Antibody Fv designs against an Armatimonadota CpXC domain-containing protein

The binder covered a surface of the target, a CpXC domain-containing protein from an Armatimonadota bacterium, made mostly of strands, with adjoining loops and a helical patch to one side. All structures, and the direction of every change in binding, came from computation and were not checked by experiment.

Target sequence: MSIEREYTLTCSCGRMFHADLYDSVNVTAEPELRASILARNLNVVECPRCHRQAYVDKPFLYHDMERELLLYIYPAACAPQEAGLRAEISRCVRRIPHQAALQRKKIDVVFGMDRLVALLSAQDAGTPRAERN

Starting Fv: VH: EVQLVESGGGLVQPGGSLRLSCAASGFTFDFYISHWVRQAPGKGLEWVASINFDTSGKSYADSVKGRFTISADTSKNTAYLQMNSLRAEDTAVYYCARTDGYEAGGFLVRSNPFDYWGQGTLVTVSS VL: DIQMTQSPSSLSASVGDRVTITCRASQSISSSLAWYQQKPGKAPKLLIYSASSLQSGVPSRFSGSRSGTDFTLTISSLQPEDFATYYCQQAYYPEATFGQGTKVEIK

Numbering is sequential along each chain rather than by an antibody scheme. Binder residues are marked heavy or light, and all others belong to the target. At the start, heavy CDR-H3 ran along target residues E6 to S12, heavy CDR-H1 reached the helical patch, and the light chain met R5, E6, M16 and H18. Each design was made from the incumbent, the best design up to then, and compared with it.

Design 1. Heavy L108E was predicted to bind better and became the incumbent. This CDR-H3 position made a backbone-to-backbone hydrogen bond with target T10 as either leucine or glutamate, and light Y93 newly packed against M16. The glutamate side chain found no partner, so the contacts did not clearly explain the gain.

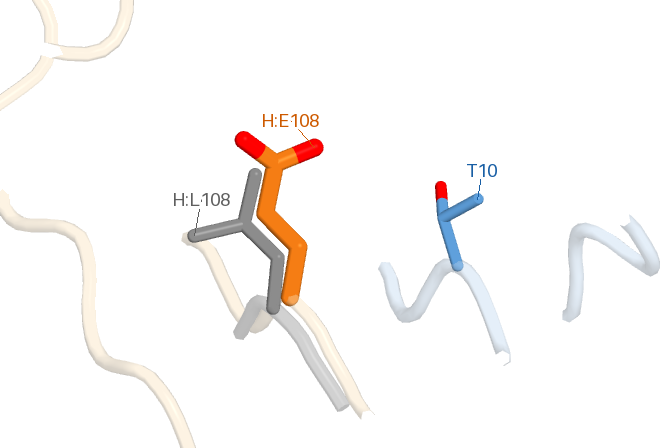
Heavy L108E beside target T10, with the old side chain in gray, the new one in orange and the target in blue. Dashes in these pictures mark polar contacts in a single prediction; only those that persist from model to model count as bonds in the text.

Design 2. Heavy F31L and F107V with light Y92S were predicted to be highly deleterious and were dropped. The variant could not be placed reliably on the target. Heavy F31 had lain against A77 and light Y92 against H18, while heavy F107 had filled a largely hydrophobic pocket of L9, C11, F17, V45, C47, R52 and A54. A valine too small for that pocket was the likeliest cause, though three aromatic rings went at once.

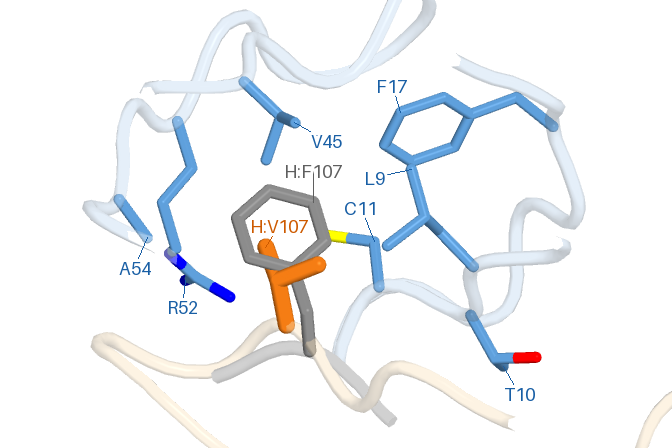
Heavy F107V with target L9, C11, F17, V45, R52 and A54.

Design 3. Heavy E103Y and P113V with light S31K and S50N were far superior by the score, and all four were carried forward. The two light serines had only grazed the target. In their place, light K31 in CDR-L1 packed on E6 and formed a salt bridge with D20, and light N50 in CDR-L2 packed on R5 and hydrogen-bonded to the E6 backbone. Light Y92 added hydrogen bonds to T8 and H18. Neither new heavy residue held a steady contact, so longer polar side chains reaching this acidic patch offered a plausible, untested explanation.

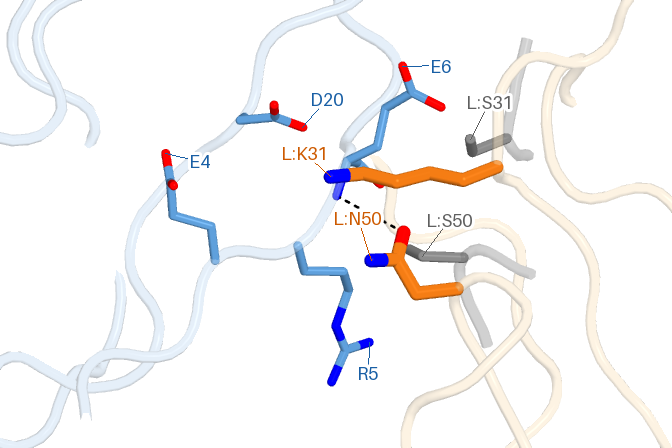
Light S50N and S31K with target E4, R5, E6 and D20.

Design 4. Heavy F29E and Y102G with light S53I were predicted to be neutral, and the incumbent stayed. Heavy F29 had packed on P59, Y74 and C78, of which glutamate kept only C78. Glycine gave up the packing of heavy Y102 on K58 and P59, and light I53 merely brushed E4. Heavy F31 settled on P59 and P75 and heavy D100 paired with R5, perhaps offsetting the losses.

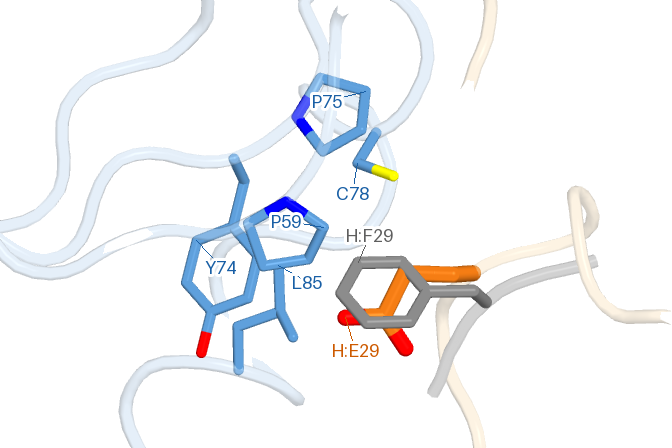
Heavy F29E with target P59, Y74, P75, C78 and L85.

Design 5. Heavy T28E, F29S and D30T with light N50K came out level by the score and were not kept. CDR-H1 lost its packing on L85, P59, Y74 and C78 and its hydrogen bond to Q81. Light K50 traded the asparagine's contacts for a bond to the E4 backbone, packing on E6 and a salt bridge with D20, while light S30 and K31 lost contacts with E6. Heavy E1 and D115 gained salt bridges to R95 and R5. Either the CDR-H1 contacts mattered little or the new ion pairs compensated.

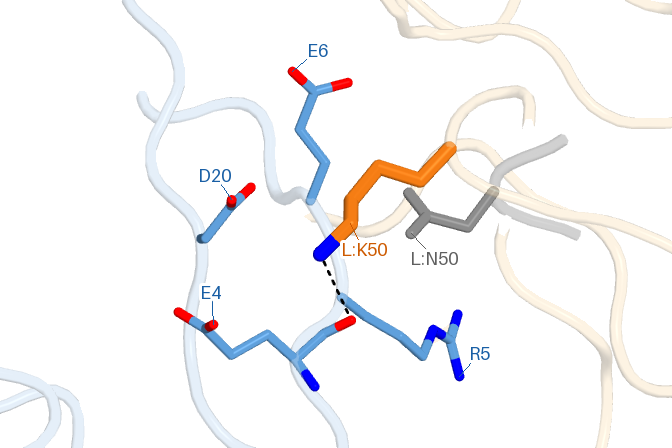
Light N50K with target E4, R5, E6 and D20.

Design 6. Heavy F29Y, F107R and S111Q with light Y92D were predicted to bind far worse and were discarded. No dependable model of the complex emerged. Arginine at heavy 107 would have put a charge into the hydrophobic pocket, next to target R52, which was probably costly. Changes to heavy S111, which had packed on Y7, and light Y92, which had held H18, may also have contributed.

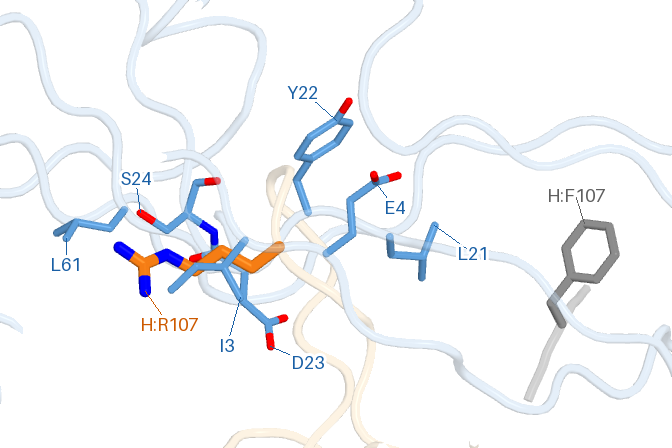
Heavy F107R, with the variant laid onto the earlier design's pose, shown with target I3, E4, L21, Y22, D23, S24 and L61.

Design 7. Heavy F31Y, A104G and N112F with light Y92Q were inferior by the score and were set aside. Light Q92 preserved the tyrosine's contacts with T8 and H18, and heavy Y31 gained packing on C78. In CDR-H3, however, heavy G104 lost the alanine's contact with V56, and heavy F112 could only pack on T8 where asparagine had hydrogen-bonded. Those losses, along with lapsed packing on L85 and R5, may have accounted for the decline.

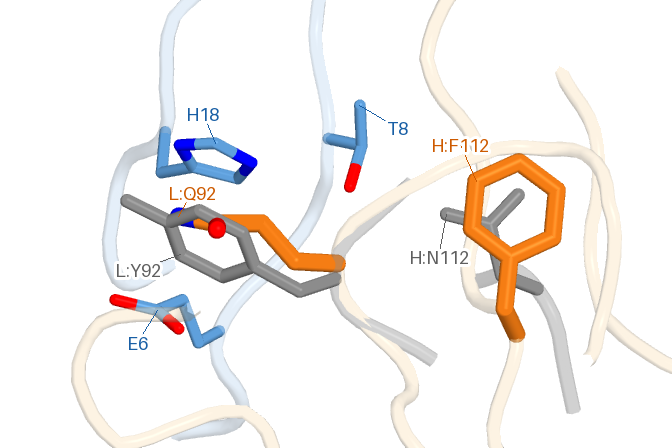
Light Y92Q and heavy N112F with target E6, T8 and H18.

Design 8. Heavy G105P alone was predicted to be harmless but no improvement, and was not adopted. Like glycine, proline only skimmed R52 and A54, and it also brushed Y55. Heavy Y102 gained packing on Y7 and heavy Y103 a backbone bond with D57, while light Y92 lost a bond to H18. The loop evidently had room for a rigid residue here.

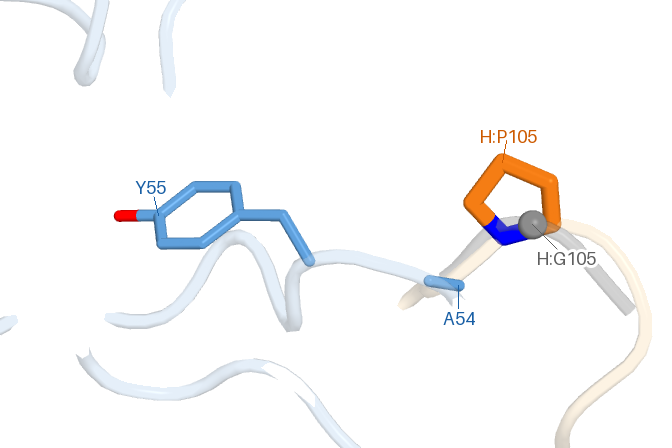
Heavy G105P with target A54 and Y55.

Design 9. Heavy F29V and G105L with light Y49R were predicted to bind about as well as the incumbent, which remained. Heavy V29 kept the phenylalanine's three partners, and heavy L105 stayed as peripheral as glycine. Light R49, in the framework, still packed on R5 but brought two positive charges together, with no evident net penalty.

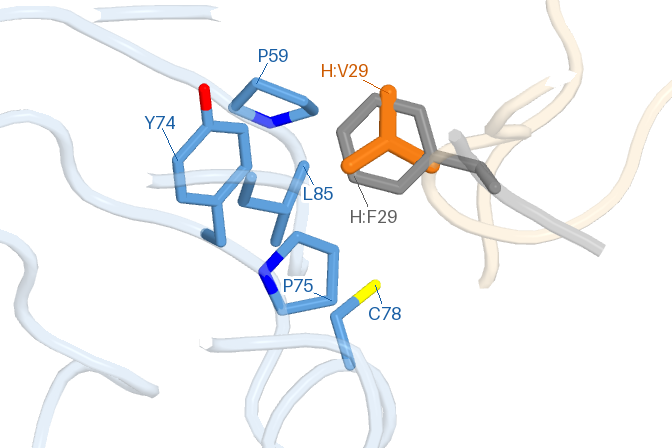
Heavy F29V with target P59, Y74, P75, C78 and L85.

Design 10. Heavy G105D, F107Y, V109N and R110L were predicted to be very harmful and were rejected. Heavy D105 gained a salt bridge with R52, and heavy Y107 stayed in the pocket, hydrogen-bonding to the C47 and R52 backbones. But heavy N109 lost the valine's packing on Y7, L9 and V56, and heavy L110 lost the backbone bond with T8. Heavy S111 and N112 also let go of Y7 and T8. The new polar contacts apparently could not make up for the loop peeling off the strand.

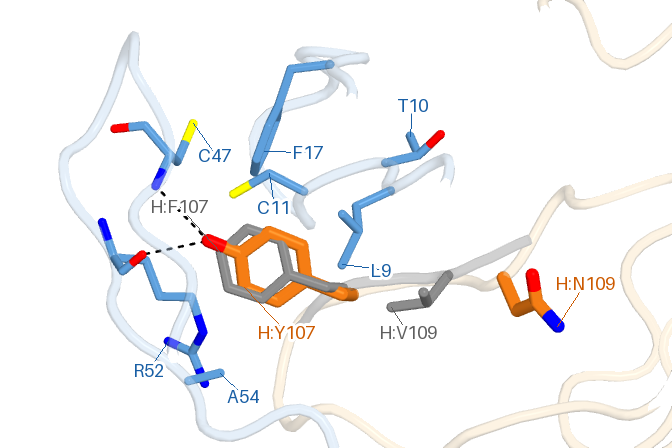
Heavy F107Y and V109N with target L9, T10, C11, F17, C47, R52 and A54.

Design 11. Heavy G105F, V109R and R110T with light S30H were far inferior by the score and went no further. The binding mode was too uncertain to read. Heavy V109 had again given way to a polar residue, this time long and charged, which seemed a poor fit among Y7, L9 and V56. The changes at heavy R110, backbone-paired with T8, and light S30, hydrogen-bonded to E6, could not be separated from it.

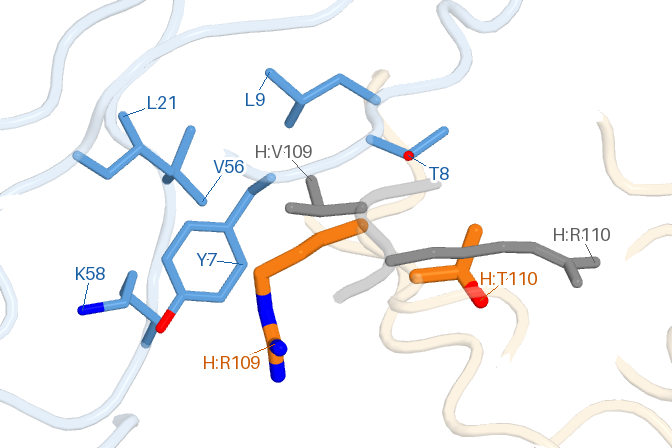
Heavy V109R and R110T with target Y7, T8, L9, L21, V56 and K58.

Design 12. Heavy Y102G and G105P with light Y92F were predicted to be beneficial, giving a new incumbent. Heavy G102 shed the packing on K58 and P59, and heavy P105 remained marginal. Light F92 in CDR-L3 kept its packing and backbone bond with H18 but lost the other hydrogen bonds. CDR-H1 shifted, with heavy F31 on P59 and heavy F27 replacing T28 on L85. Both heavy mutations had appeared in neutral designs, so the gain may have come from light Y92F or from the combination.

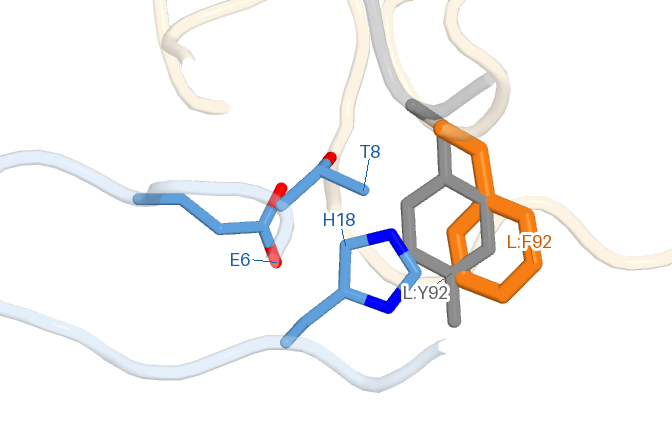
Light Y92F with target E6, T8 and H18.

Design 13. With heavy F29I and Y103E and light N50S, predicted binding was worse, and the incumbent held. Heavy F29 had by now lain across Y74, C78, Q81 and L85, and isoleucine kept none of these. Heavy E103 retained the backbone bond with D57 but lost the tyrosine's packing on P75 and set its negative charge near that aspartate. Light S50, like the asparagine, made only glancing contact. Lost packing and charge repulsion were both plausible causes.

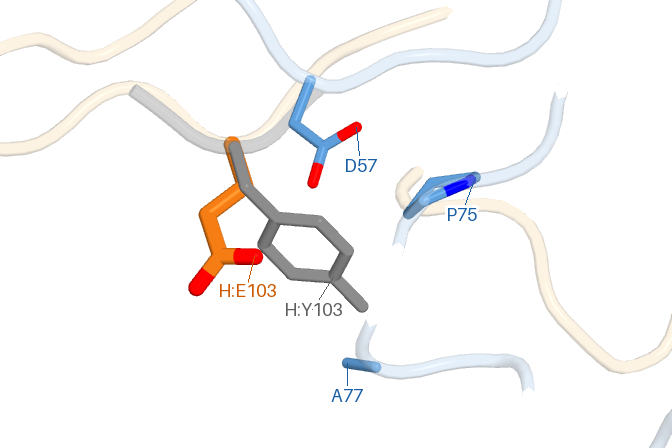
Heavy Y103E with target D57, P75 and A77.

Design 14. Heavy D30N was predicted to be neutral and was not retained. Neither side chain held a steady contact from this CDR-H1 position, so removing the charge presumably mattered little.

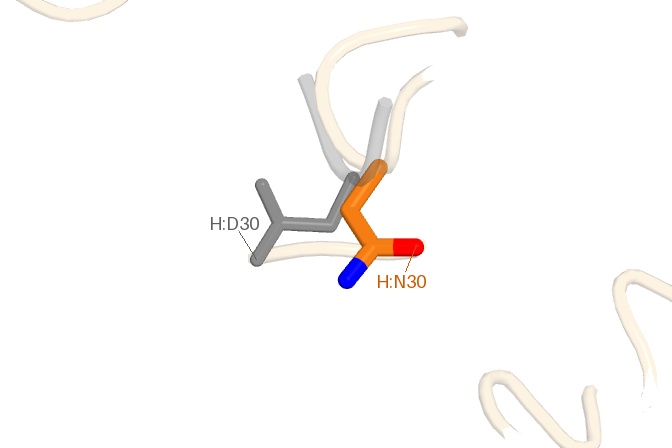
Heavy D30N, with no target residue close enough to be drawn.

Design 15. Heavy F29I and R110I with light F92Y were predicted to be deleterious and were left behind. Heavy I110 kept the backbone bond with T8, and light Y92 added contacts with T8 and M16. Heavy D100 gained contacts with Y7 but came near the like-charged D23. As in design 13, heavy I29 left the helical patch and heavy F27 lost L85, a shared change that cast suspicion on F29I without isolating it.

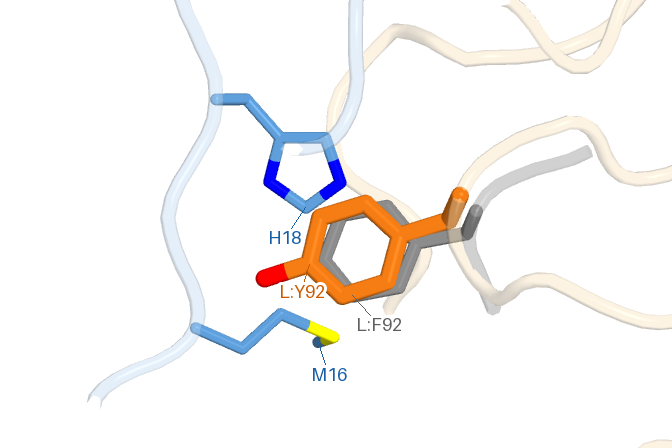
Light F92Y with target M16 and H18.

Design 16. Heavy G106H left the score essentially unchanged and was not taken up. Histidine kept the glycine's backbone bond with S12 and added packing on R52, while contacts elsewhere were both gained and lost. The position appeared to work mainly through its backbone.

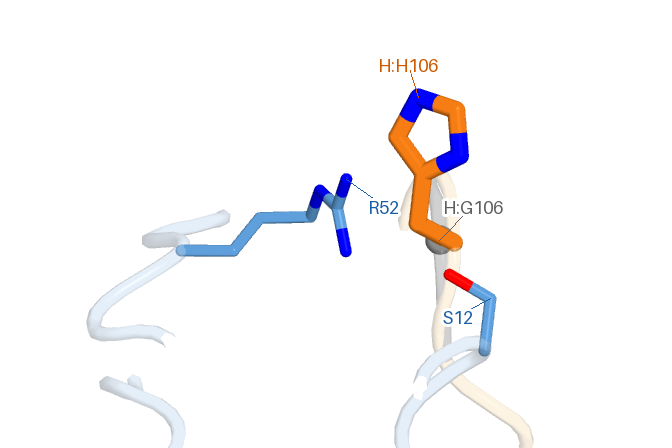
Heavy G106H with target S12 and R52.

Design 17. Heavy F27I, E108F and R110G with light S32R were predicted to bind much worse and were not kept. Heavy I27 only grazed L85, where phenylalanine had packed on L85 and E88. Heavy F108 and G110 retained their backbone bonds, though glycine may have made the strand too flexible. Light R32 turned the serine's hydrogen bond with E6 into a salt bridge, but light K31 lost D20 and light Q55 lost R5. The contacts only partly explained so large a drop.

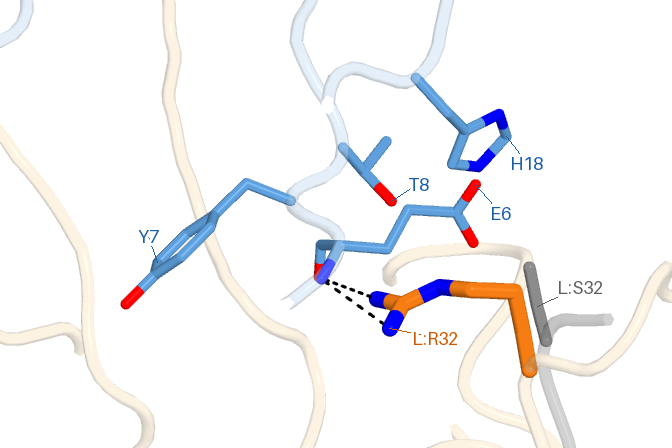
Light S32R with target E6, Y7, T8 and H18.

Design 12 was the best overall, with a confidently modelled interface and far better predicted binding than the start. It carried heavy Y102G, E103Y, G105P, L108E and P113V, and light S31K, S50N and Y92F.

Final Fv: VH: EVQLVESGGGLVQPGGSLRLSCAASGFTFDFYISHWVRQAPGKGLEWVASINFDTSGKSYADSVKGRFTISADTSKNTAYLQMNSLRAEDTAVYYCARTDGGYAPGFEVRSNVFDYWGQGTLVTVSS VL: DIQMTQSPSSLSASVGDRVTITCRASQSISKSLAWYQQKPGKAPKLLIYNASSLQSGVPSRFSGSRSGTDFTLTISSLQPEDFATYYCQQAFYPEATFGQGTKVEIK

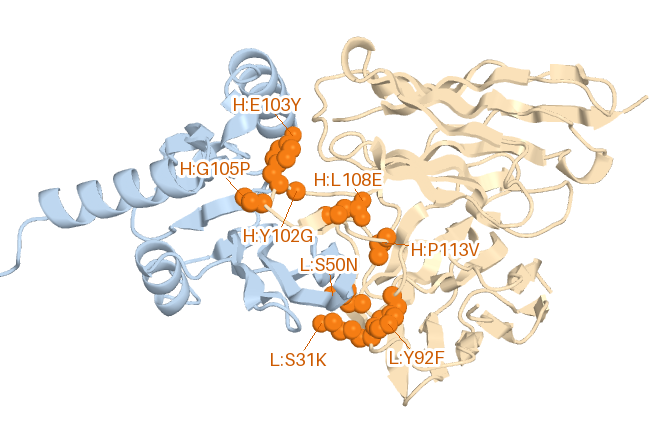
The whole final complex, with the target in pale blue, the binder in pale orange and side chains that differ from the start as orange spheres.

The predictions favored a CDR-H3 paired with the target's strand, with backbone bonds from heavy 106, 108 and 110 to S12, T10 and T8. They favored phenylalanine in the pocket at heavy 107, hydrophobic valine at heavy 109, and alanine at heavy 104 and asparagine at heavy 112 to meet V56 and T8. Around this core they favored lysine at light 31 for D20, serine at light 32 for E6, heavy D100 and D115 for R5, and phenylalanine at light 92 against H18. Aromatics at heavy 27, 29, 31 and 103 covered P59, P75 and the helical patch, although heavy 29 had tolerated smaller residues in an earlier incumbent. Single substitutions at heavy 30, 105 and 106 made little difference.

The changes to avoid, each inferred from designs with several mutations, were replacing heavy F107, making heavy 109 polar, and putting an acid at heavy 103 beside D57. Heavy R110 was also best left alone, since every design that replaced it was predicted to bind worse. An added salt bridge did not rescue a design whose CDR-H3 had come away from the strand.